# An Antibody Fv Against an IRS-Type PTB Domain-Containing Protein from Unionidae

Target, IRS-type PTB domain-containing protein: MSDGYYDKLEEEEADERHDGCDLHLSKKRAIEELHNKKSQQFKLEKELLKIKKEIKNIDRVLVQSSKESSTLYDVRIVETEASSRLNLNGMYSLHVDQDSLTIKDILSDQSIYWQPYRSVKRFGVDEMNDKHVFILQVDGKSSTNTDEFRFKTARAAELCEHVSHLCYMAAALRTNRISQC

Starting antibody, heavy-chain and light-chain variable domains: VH: QVQLPESGPRLVKPSETLSLTCSVSGESISNYKYFWTWIRQHPGKGLEWIGNIYSSGRTVYSPSLKTRLTISIDTSKNQFYLRLNSATAADTAVYYCARFRWPNHINFSPDEKYGVWGQGTTVTVSS VL: DIVMTQSPLSLPVTPGEPASISCRSSQSLERFDGSNLLDWYLQKPGQSPQLLIYLASNRESGVPDRFSGSGSGTYFTLKISRVEAEDVGVYYCMQSAQPPPTFGQGTKVEIK

Folding the sequences together gives this model.
Amino acid sequence: MSDGYYDKLEEEEADERHDGCDLHLSKKRAIEELHNKKSQQFKLEKELLKIKKEIKNIDRVLVQSSKESSTLYDVRIVETEASSRLNLNGMYSLHVDQDSLTIKDILSDQSIYWQPYRSVKRFGVDEMNDKHVFILQVDGKSSTNTDEFRFKTARAAELCEHVSHLCYMAAALRTNRISQC
Amino acid sequence: QVQLPESGPRLVKPSETLSLTCSVSGESISNYKYFWTWIRQHPGKGLEWIGNIYSSGRTVYSPSLKTRLTISIDTSKNQFYLRLNSATAADTAVYYCARFRWPNHINFSPDEKYGVWGQGTTVTVSS
Amino acid sequence: DIVMTQSPLSLPVTPGEPASISCRSSQSLERFDGSNLLDWYLQKPGQSPQLLIYLASNRESGVPDRFSGSGSGTYFTLKISRVEAEDVGVYYCMQSAQPPPTFGQGTKVEIK
Repeated sequence: MSDGYYDKLEEEEADERHDGCDLHLSKKRAIEELHNKKSQQFKLEKELLKIKKEIKNIDRVLVQSSKESSTLYDVRIVETEASSRLNLNGMYSLHVDQDSLTIKDILSDQSIYWQPYRSVKRFGVDEMNDKHVFILQVDGKSSTNTDEFRFKTARAAELCEHVSHLCYMAAALRTNRISQC
Repeated sequence: QVQLPESGPRLVKPSETLSLTCSVSGESISNYKYFWTWIRQHPGKGLEWIGNIYSSGRTVYSPSLKTRLTISIDTSKNQFYLRLNSATAADTAVYYCARFRWPNHINFSPDEKYGVWGQGTTVTVSS
Repeated sequence: DIVMTQSPLSLPVTPGEPASISCRSSQSLERFDGSNLLDWYLQKPGQSPQLLIYLASNRESGVPDRFSGSGSGTYFTLKISRVEAEDVGVYYCMQSAQPPPTFGQGTKVEIK
């Protein structure tokens, strides 16, 4: 019944005219504030939709351009605990090198994070949810000891085959593996 | 059911190229979870691995055969191939094609066979 | 190359008795995830090889449960709890931990 403010106001209208004036002013300010907040909400919701559309268009462009390199994969990192901890958000290059997997800044080509293939525990395509997401589970550097990364790319199946091949080849090169800093 | 019949000439003259085809049925050769393999068995002897290929065309070759060996794949025909140049009598063997799955893959099914072999085809290299 | 050594090379058996075959590798077959990349095959007379055991201890679909595999690192064992007449043939271990994949010499199992 208190949510029915109209009923409550009718019950209290028997108050003195001065008190009724004060209640009317407080009600007027509350209505104005509600209107302002709803207007603000509408603007934010429109901006969110615009941003979502822009992201979708960017994803489409990046899928089209990704076929030019046999060792570099343009990927969008899907949020996981590990990617959040490393502040990895958005587009990156995943370099599938002979010795290691490296996440690079897509514009500067600066290496951000790397792991040797021998640290790879499991991997595969997220077939149940999104066939364009490659999942990689590696030995974590922390005491809890497994980090998972998710990479969105139209080349997910190709990337999965490539990682399979290099994990296999890395076992053959074990004696030459050097830790990199 | 996945089947892997091997085909090609049963007799090859010395110095000629030994060429075999593996025709895959019951499954797409483009499945990223598998790799495709050639293996041979010399008369009265054990098994010898020749090489692997993935649907992408990536290969791994036996070091002893690498200089004479080409393995290729045609995903549109669902086939993969063996070419062994400069054949000698030492290449006389039963040749098998096979399919294996990658063990680290997260999408394992208990019903999925780990390895599937063809029937084998005998190739004789002689004059 | 990883050398695979089987023992024994010849194994005459009486039906109903157990049999055991060992396979030793010159290097560890263990991957970082703890799995061992060792397979066992049976080649029956006149047939192509048949996978029995993969990853050291997993029985392939359709393989009778009298076959079991065990071991890790560099030493592996295939056991047949009760040998049947249909179990005759040559048994091979194979490693796929490091290219090139390599096979043991084979163990010929035959009825006494």

Structures and binding effects alike were computed with a model, not measured; residues are numbered sequentially along each chain.

## Heavy-chain CDR-H1 and the target's Glu127

The first step combined heavy-chain Lys33Asn and Ser55Ile with light-chain Asp33Gln. The triple variant's engagement with the target likely remained steady, so the baseline stayed as it was. In CDR-H2, Ser55 had bonded to the target's Glu161 through both side chain and backbone; Ile55 kept only the backbone bond. In CDR-L1, Gln33 gained hydrogen bonds to Asp139 and the backbone of Arg118. Heavy-chain Tyr32, itself unchanged, lost its contacts with Val125 and Glu127. Position 33 of the heavy chain only grazed Glu127 either way. Gains and losses may have offset each other.

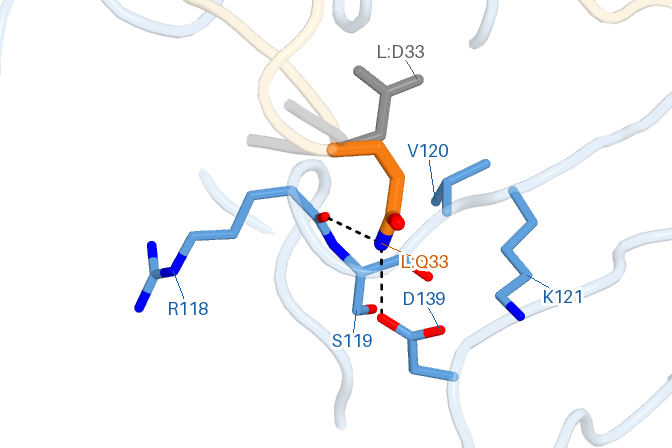
Light-chain Asp33Gln near target residues Arg118, Ser119, Val120, Lys121 and Asp139, with the old side chain gray, the new one orange and the target's residues blue. In every panel, a dashed line is a polar contact in that particular model; the text follows the consensus of the predictions, so the two can differ.

The next step paired heavy-chain Tyr32Asp with Arg58Lys. Computationally, this binder bound far less favorably than the baseline, which was kept. Tyr32, in CDR-H1, had lain against Val125, Glu127, Ala157, Cys160 and Glu161 and hydrogen-bonded to Glu127. Arg58, in CDR-H2, had bonded to His162 and covered His165. The model gave the variant no dependable placement, so its new contacts cannot be read. A negative Asp32 would probably be unwelcome near two glutamates, but the pair was not separated.

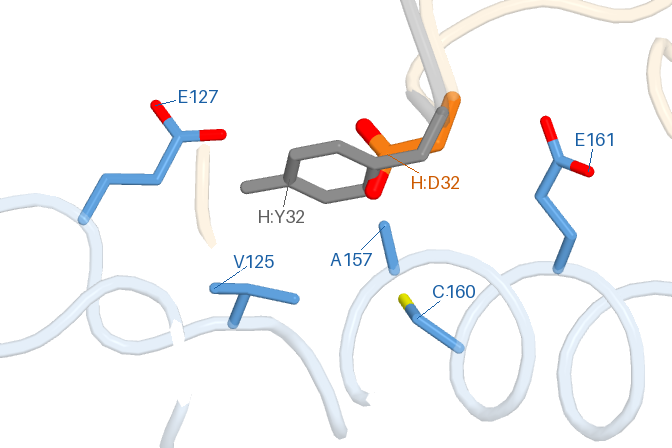
Heavy-chain Tyr32Asp with target residues Val125, Glu127, Ala157, Cys160 and Glu161.

Three changes followed: heavy-chain Tyr32His and Thr59Arg, with light-chain Ser96Arg. What they did to predicted binding was weaken it, by a large margin, and the baseline stood. Thr59 in CDR-H2 had only brushed His165, and Ser96 in CDR-L3 only brushed Tyr168, whereas Tyr32 had broad contacts. Again no trustworthy pose emerged, and the trio alone could not show which change mattered.

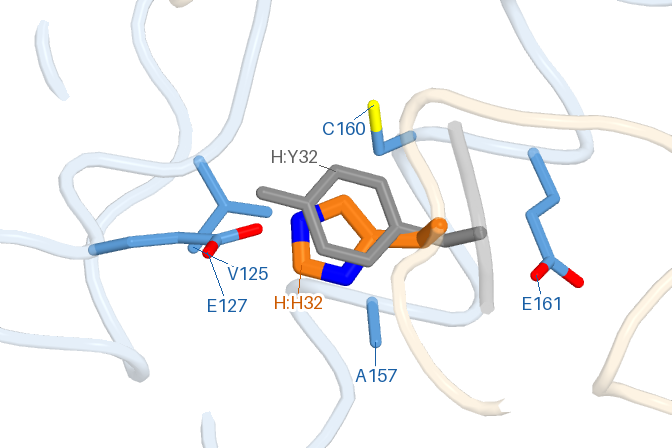
Heavy-chain Tyr32His with target residues Val125, Glu127, Ala157, Cys160 and Glu161.

Heavy-chain Tyr32His was then made alone. Per the model, it probably impaired recognition of the target severely, so the baseline again stayed. This step isolated the change: His32 by itself was enough for a large predicted loss. Histidine is aromatic and polar, but its ring is smaller and lacks tyrosine's phenol hydroxyl, which may be why it could not stand in beside Glu127. With no reliable pose, that remains an inference.

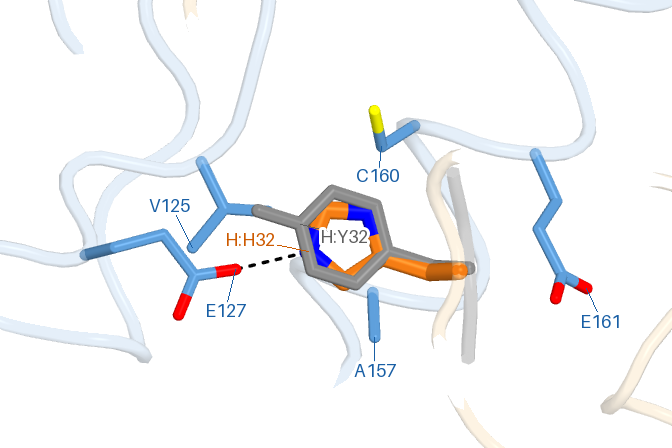
Heavy-chain Tyr32His as a single change, with target residues Val125, Glu127, Ala157, Cys160 and Glu161.

## Heavy-chain CDR-H2 and the helix carrying Glu161

Heavy-chain Ser55Gln was paired with Phe108Trp in CDR-H3. Judged against the baseline, the pair conferred improved predicted binding, and both changes were carried forward. Gln55 kept the backbone bond to Glu161 but not the side-chain one, and residue 108 had no steady target contact before or after. The gains lay elsewhere: Lys33 formed a salt bridge with Glu127, Tyr54 bonded to Ser164, and the Thr59 backbone bonded to His165. Some CDR-H3 packing on Ser164, Phe123 and Gly124 was lost. The new charge pairing may have helped, but neither change can be credited alone.

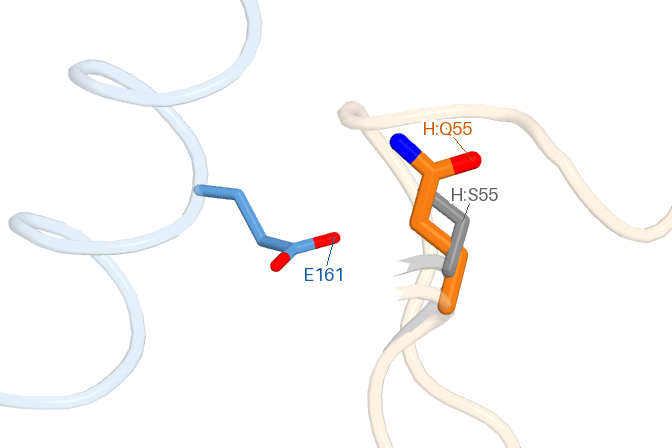
Heavy-chain Ser55Gln beside the target's Glu161.

Heavy-chain Tyr32Trp and Tyr54Asp came next. With both assessed together, the binder was predicted to underperform the baseline by a wide margin, and neither was kept. Tyr32 had been touching Val125, Ala157 and Cys160 while bonding to Glu127; Tyr54 had covered Glu161, Ser164 and His165 and bonded to Ser164. The variant could not be placed with confidence. Asp54 would bring negative charge toward Glu161, a plausible penalty, though Trp32 may have contributed as much.

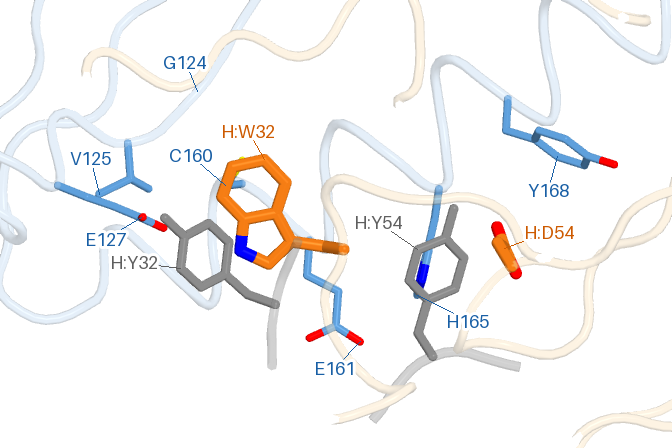
Heavy-chain Tyr32Trp and Tyr54Asp with target residues including Val125, Glu127, Cys160, Glu161 and His165.

Arginine was then introduced at three sites: heavy-chain Tyr32Arg and Asn52Arg, and light-chain Pro101Arg. This variant's engagement with the target likely faded, and greatly, leaving the baseline in place. Besides the contacts of Tyr32, the baseline had Pro101 of CDR-L3 resting on Tyr168, while Asn52 of CDR-H2 merely skimmed that residue. No dependable pose was returned. Positive charge near Glu127 evidently did not rescue the combination, perhaps because Arg32 lacks an aromatic ring.

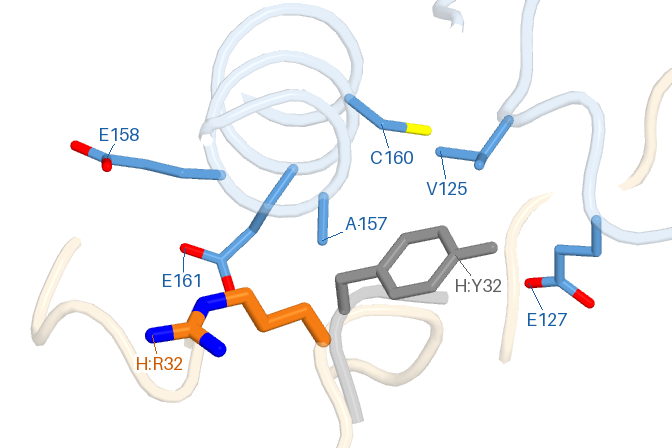
Heavy-chain Tyr32Arg, laid onto the earlier design's pose, with target residues Val125, Glu127, Ala157, Glu158, Cys160 and Glu161.

Heavy-chain Gln55His was tested singly. Computationally, the binder carrying it bound far less favorably than the baseline, so Gln55 remained. The His55 side chain lay against Glu161, but the backbone bond to that residue disappeared. Tyr54 also lost its bond to Ser164, Thr59 its backbone bond to His165, and Val60 its packing on Tyr168. New CDR-H3 contacts with Ser164 and Phe123 did not compensate in the prediction. Losing several polar contacts may explain part of the drop, though hardly its full size.

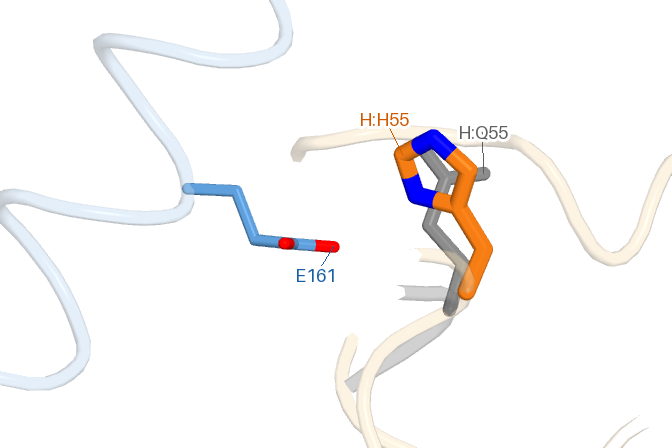
Heavy-chain Gln55His beside the target's Glu161.

## Heavy-chain CDR-H3 and the strand around Phe123

This step joined heavy-chain Arg58Ser, Trp102Phe and Ile106Leu. What the trio did to predicted binding was weaken it drastically; the baseline was unchanged. Arg58 had formed a salt bridge with Glu161 and a bond to His162. Trp102 had sat against Phe123 and Tyr168, and Ile106 against Arg122, Phe123, Ile135 and Gln137. Uncharged Ser58 cannot make that salt bridge, a likely cost, but the lack of a trustworthy pose left the three effects tangled.

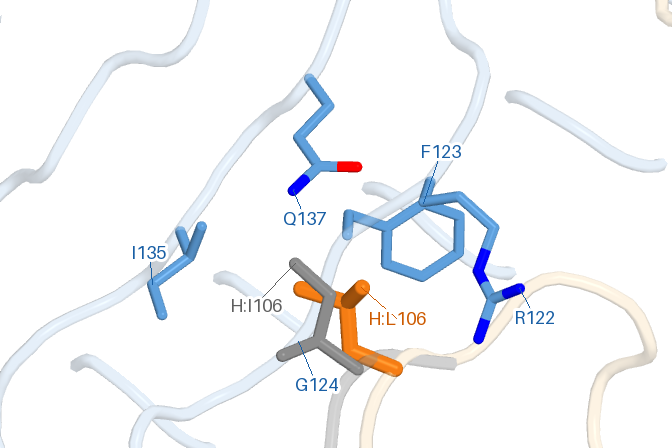
Heavy-chain Ile106Leu with target residues Arg122, Phe123, Gly124, Ile135 and Gln137.

Heavy-chain Asn107Arg was combined with light-chain Arg31Asp and Gln98Tyr. Per the model, the set probably impaired recognition of the target, a plain loss rather than a collapse, and the baseline was retained. The Asn107 side chain had bonded to the backbone of Val125; Arg107 made no steady contact, although Trp108 picked up a similar bond. In CDR-L1, Asp31 scarcely met Arg174. In CDR-L3, Tyr98 covered Ala171 and Thr175 but lost glutamine's hydrogen bond to Thr175. Lost polar contacts may have contributed, with no single change identified.

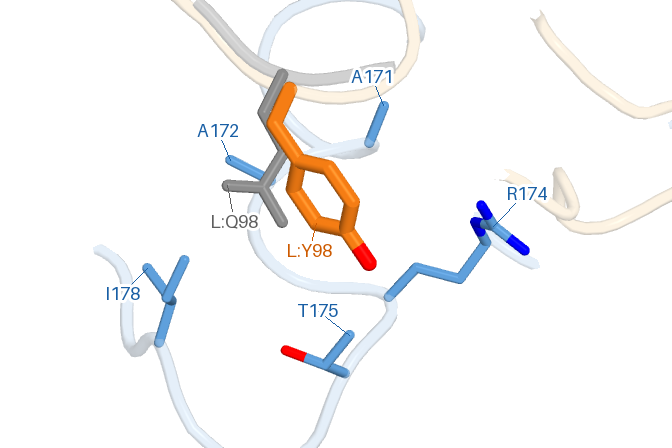
Light-chain Gln98Tyr near target residues Ala171, Ala172, Arg174, Thr175 and Ile178.

Heavy-chain Ser56Arg, Tyr61Ser and Trp102Phe were tried together. Judged against the baseline, they conferred greatly diminished predicted binding and were dropped. Ser56 had hydrogen-bonded to Glu161; Arg56 lay against Glu158 instead. Phe102 touched Ser164 rather than Phe123 and Tyr168, while residue 61 had no steady contact either way. The Lys33 salt bridge with Glu127 also vanished. Phenylalanine's smaller ring may cover less of the target than tryptophan's, but the changes were not isolated.

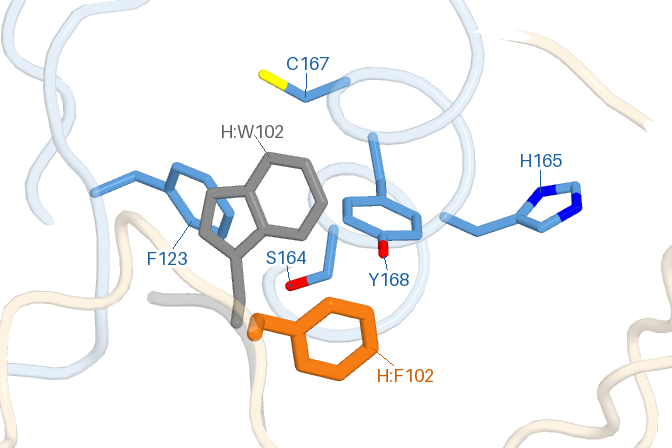
Heavy-chain Trp102Phe with target residues Phe123, Ser164, His165, Cys167 and Tyr168.

## Light-chain loops, Asp139 and Tyr168

Heavy-chain Phe35Leu and Val60Ile were joined by light-chain Phe32Asn. With all three assessed together, the binder was predicted to outperform the baseline, and all were carried forward. In CDR-L1, Phe32 had only rested on Arg118; the Asn32 side chain bonded to Asp139 and to the backbone of Arg118, Ser119 and Val120. Ile60 added contact with His165 to those with Tyr168 and Met169. Leu35 made no steady contact. Asparagine's polarity seems suited to this hydrogen-bonding site, though the gain belongs to the set.

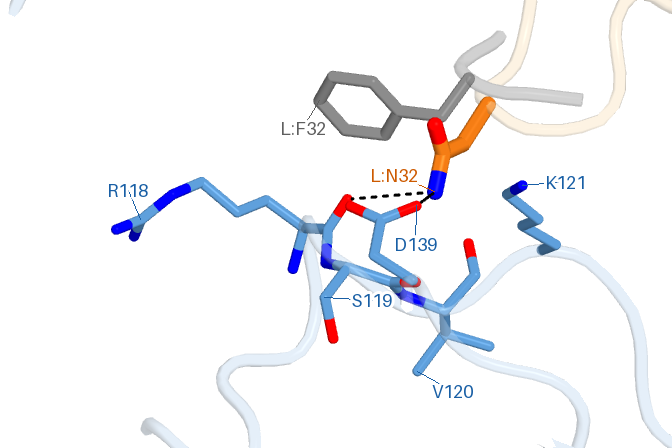
Light-chain Phe32Asn near target residues Arg118, Ser119, Val120, Lys121 and Asp139.

Light-chain Pro99Val was made alone in CDR-L3. The variant's engagement with the target likely remained steady, and Pro99 stayed in the baseline. Both residues sat against Tyr168 and Ala172, so two modest nonpolar side chains probably served equally well. Small rearrangements elsewhere, including a lost Gln98 contact with Ala171 and a regained Thr59 backbone bond to His165, brought no clear net effect.

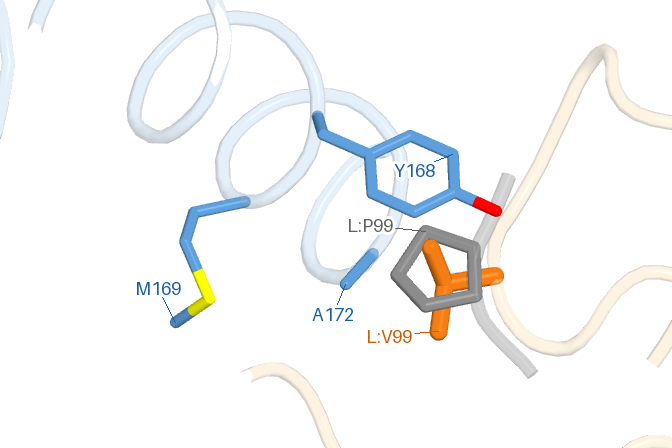
Light-chain Pro99Val with target residues Tyr168, Met169 and Ala172.

Light-chain Pro101Phe, also in CDR-L3, was another single change. Computationally, the binder carrying it bound favorably compared with the baseline, and Phe101 was carried forward. Pro101 had only skimmed Tyr168, whereas Phe101 packed firmly against it. Leu35 now reached Tyr168 too, and the backbones of Thr59 and Ile106 bonded to His165 and Arg122. The larger aromatic side chain probably covered the target's tyrosine better.

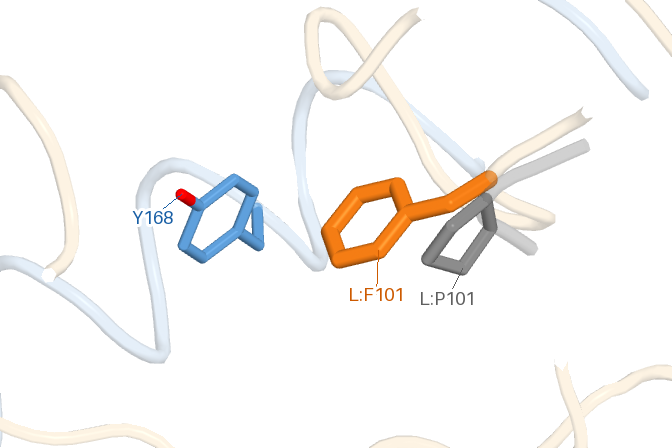
Light-chain Pro101Phe with the target's Tyr168.

Heavy-chain Arg58Ile and Thr59Ala were combined with light-chain Asn32Trp. What they did to predicted binding was weaken it severely, so the baseline held. The whole pose shifted. Ile58 met Tyr168 and Met169 but lost arginine's bond to His162. Trp32 spread over Lys121, Arg122, Gln137 and Thr146 without asparagine's hydrogen bonds, and heavy-chain Tyr32 lost its contacts with Val125, Glu127 and Ala157. Swapping polar groups for nonpolar ones was probably costly here, but the blame cannot be divided.

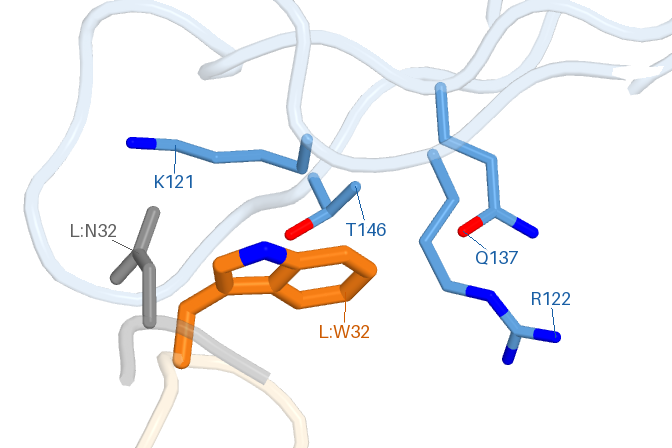
Light-chain Asn32Trp near target residues Lys121, Arg122, Gln137 and Thr146.

## Heavy-chain Tyr54 and Ile106

Heavy-chain Tyr54Phe, His105Gln and Ile106Met were tested as a set. Per the model, they probably impaired recognition of the target, a plain loss, and the baseline was kept. Phe54 still covered Glu161, Ser164 and His165 but, without a hydroxyl, lost the bonds to Ser164 and the His165 backbone. Met106 lost its backbone bond to Arg122 and its contact with Gly124, while Gln105 gained a backbone bond to Arg122. The missing hydroxyl is a reasonable suspect, not a proven cause.

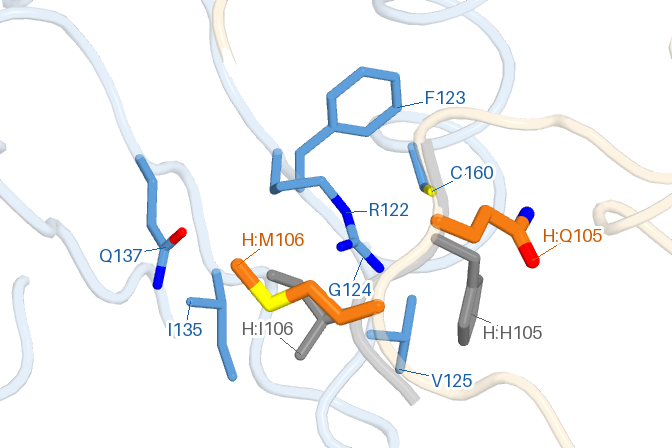
Heavy-chain Ile106Met and His105Gln with target residues including Arg122, Phe123, Gly124, Ile135 and Gln137.

Heavy-chain Tyr54Asn, Asn104Gln and Ile106Trp were then combined. Judged against the baseline, they conferred far weaker predicted binding, and none was kept. Asn104 and Ile106 had both paired with Phe123 through their backbones, and Ile106 had also lain against Arg122, Gly124, Ile135 and Gln137. No reliable pose was available for the variant. Tryptophan may be too bulky for isoleucine's place, but the other two changes could also have contributed.

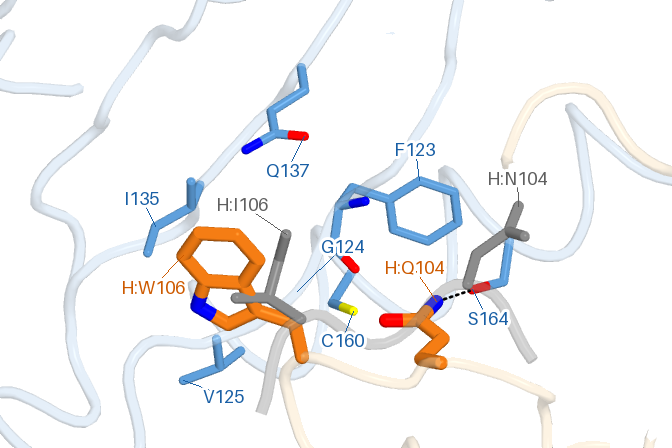
Heavy-chain Ile106Trp and Asn104Gln with target residues including Phe123, Gly124, Ile135, Gln137 and Ser164.

The overall best was therefore the baseline set by light-chain Pro101Phe. It also carried heavy-chain Phe35Leu, Ser55Gln, Val60Ile and Phe108Trp, and light-chain Phe32Asn. It was predicted to bind far better than the starting antibody.

Final antibody, heavy-chain and light-chain variable domains: VH: QVQLPESGPRLVKPSETLSLTCSVSGESISNYKYLWTWIRQHPGKGLEWIGNIYQSGRTIYSPSLKTRLTISIDTSKNQFYLRLNSATAADTAVYYCARFRWPNHINWSPDEKYGVWGQGTTVTVSS VL: DIVMTQSPLSLPVTPGEPASISCRSSQSLERNDGSNLLDWYLQKPGQSPQLLIYLASNRESGVPDRFSGSGSGTYFTLKISRVEAEDVGVYYCMQSAQPPFTFGQGTKVEIK

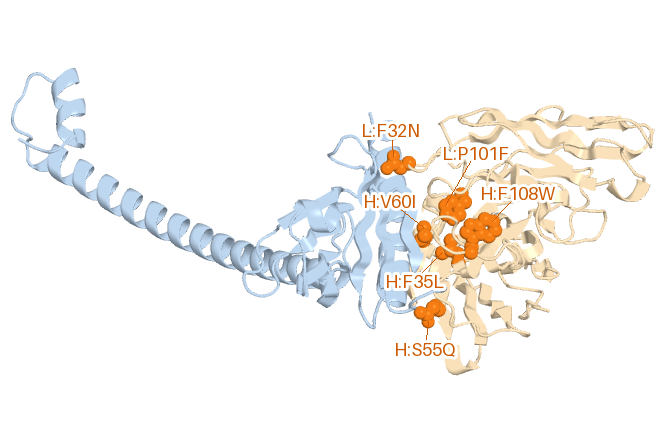
The whole final complex, with the target pale blue, the binder pale orange and the side chains that differ from the start shown as orange spheres.

## What this target wants from a binder

The predictions most clearly favor tyrosine at heavy-chain 32, where an aromatic ring and a hydroxyl meet Val125, Ala157, Cys160 and Glu127. Histidine alone was predicted to be very damaging, and every combination containing Asp, Trp or Arg there also fared far worse.

Along the helix carrying Glu161, the predictions favor Gln55 over His55. They are consistent with keeping Tyr54's ring and hydroxyl, Ser56's small polar side chain and Arg58's charge, though changes at those three sites were never isolated. Lys33 suits Glu127 by charge, yet its replacement came in a set with no clear net effect.

In CDR-H3, retaining Trp102, Asn104, Ile106 and Asn107 is the cautious choice: sets altering them lost predicted binding, but no single residue can be blamed.

On the light chain, a large aromatic at 101 is favored against Tyr168, while position 99 appears to tolerate proline or valine. Asn32 fits the polar surroundings of Asp139, with support only from combined changes. The predictions advise against giving up hydrogen bonds for bulk there, or placing negative charge near Glu127 and Glu161.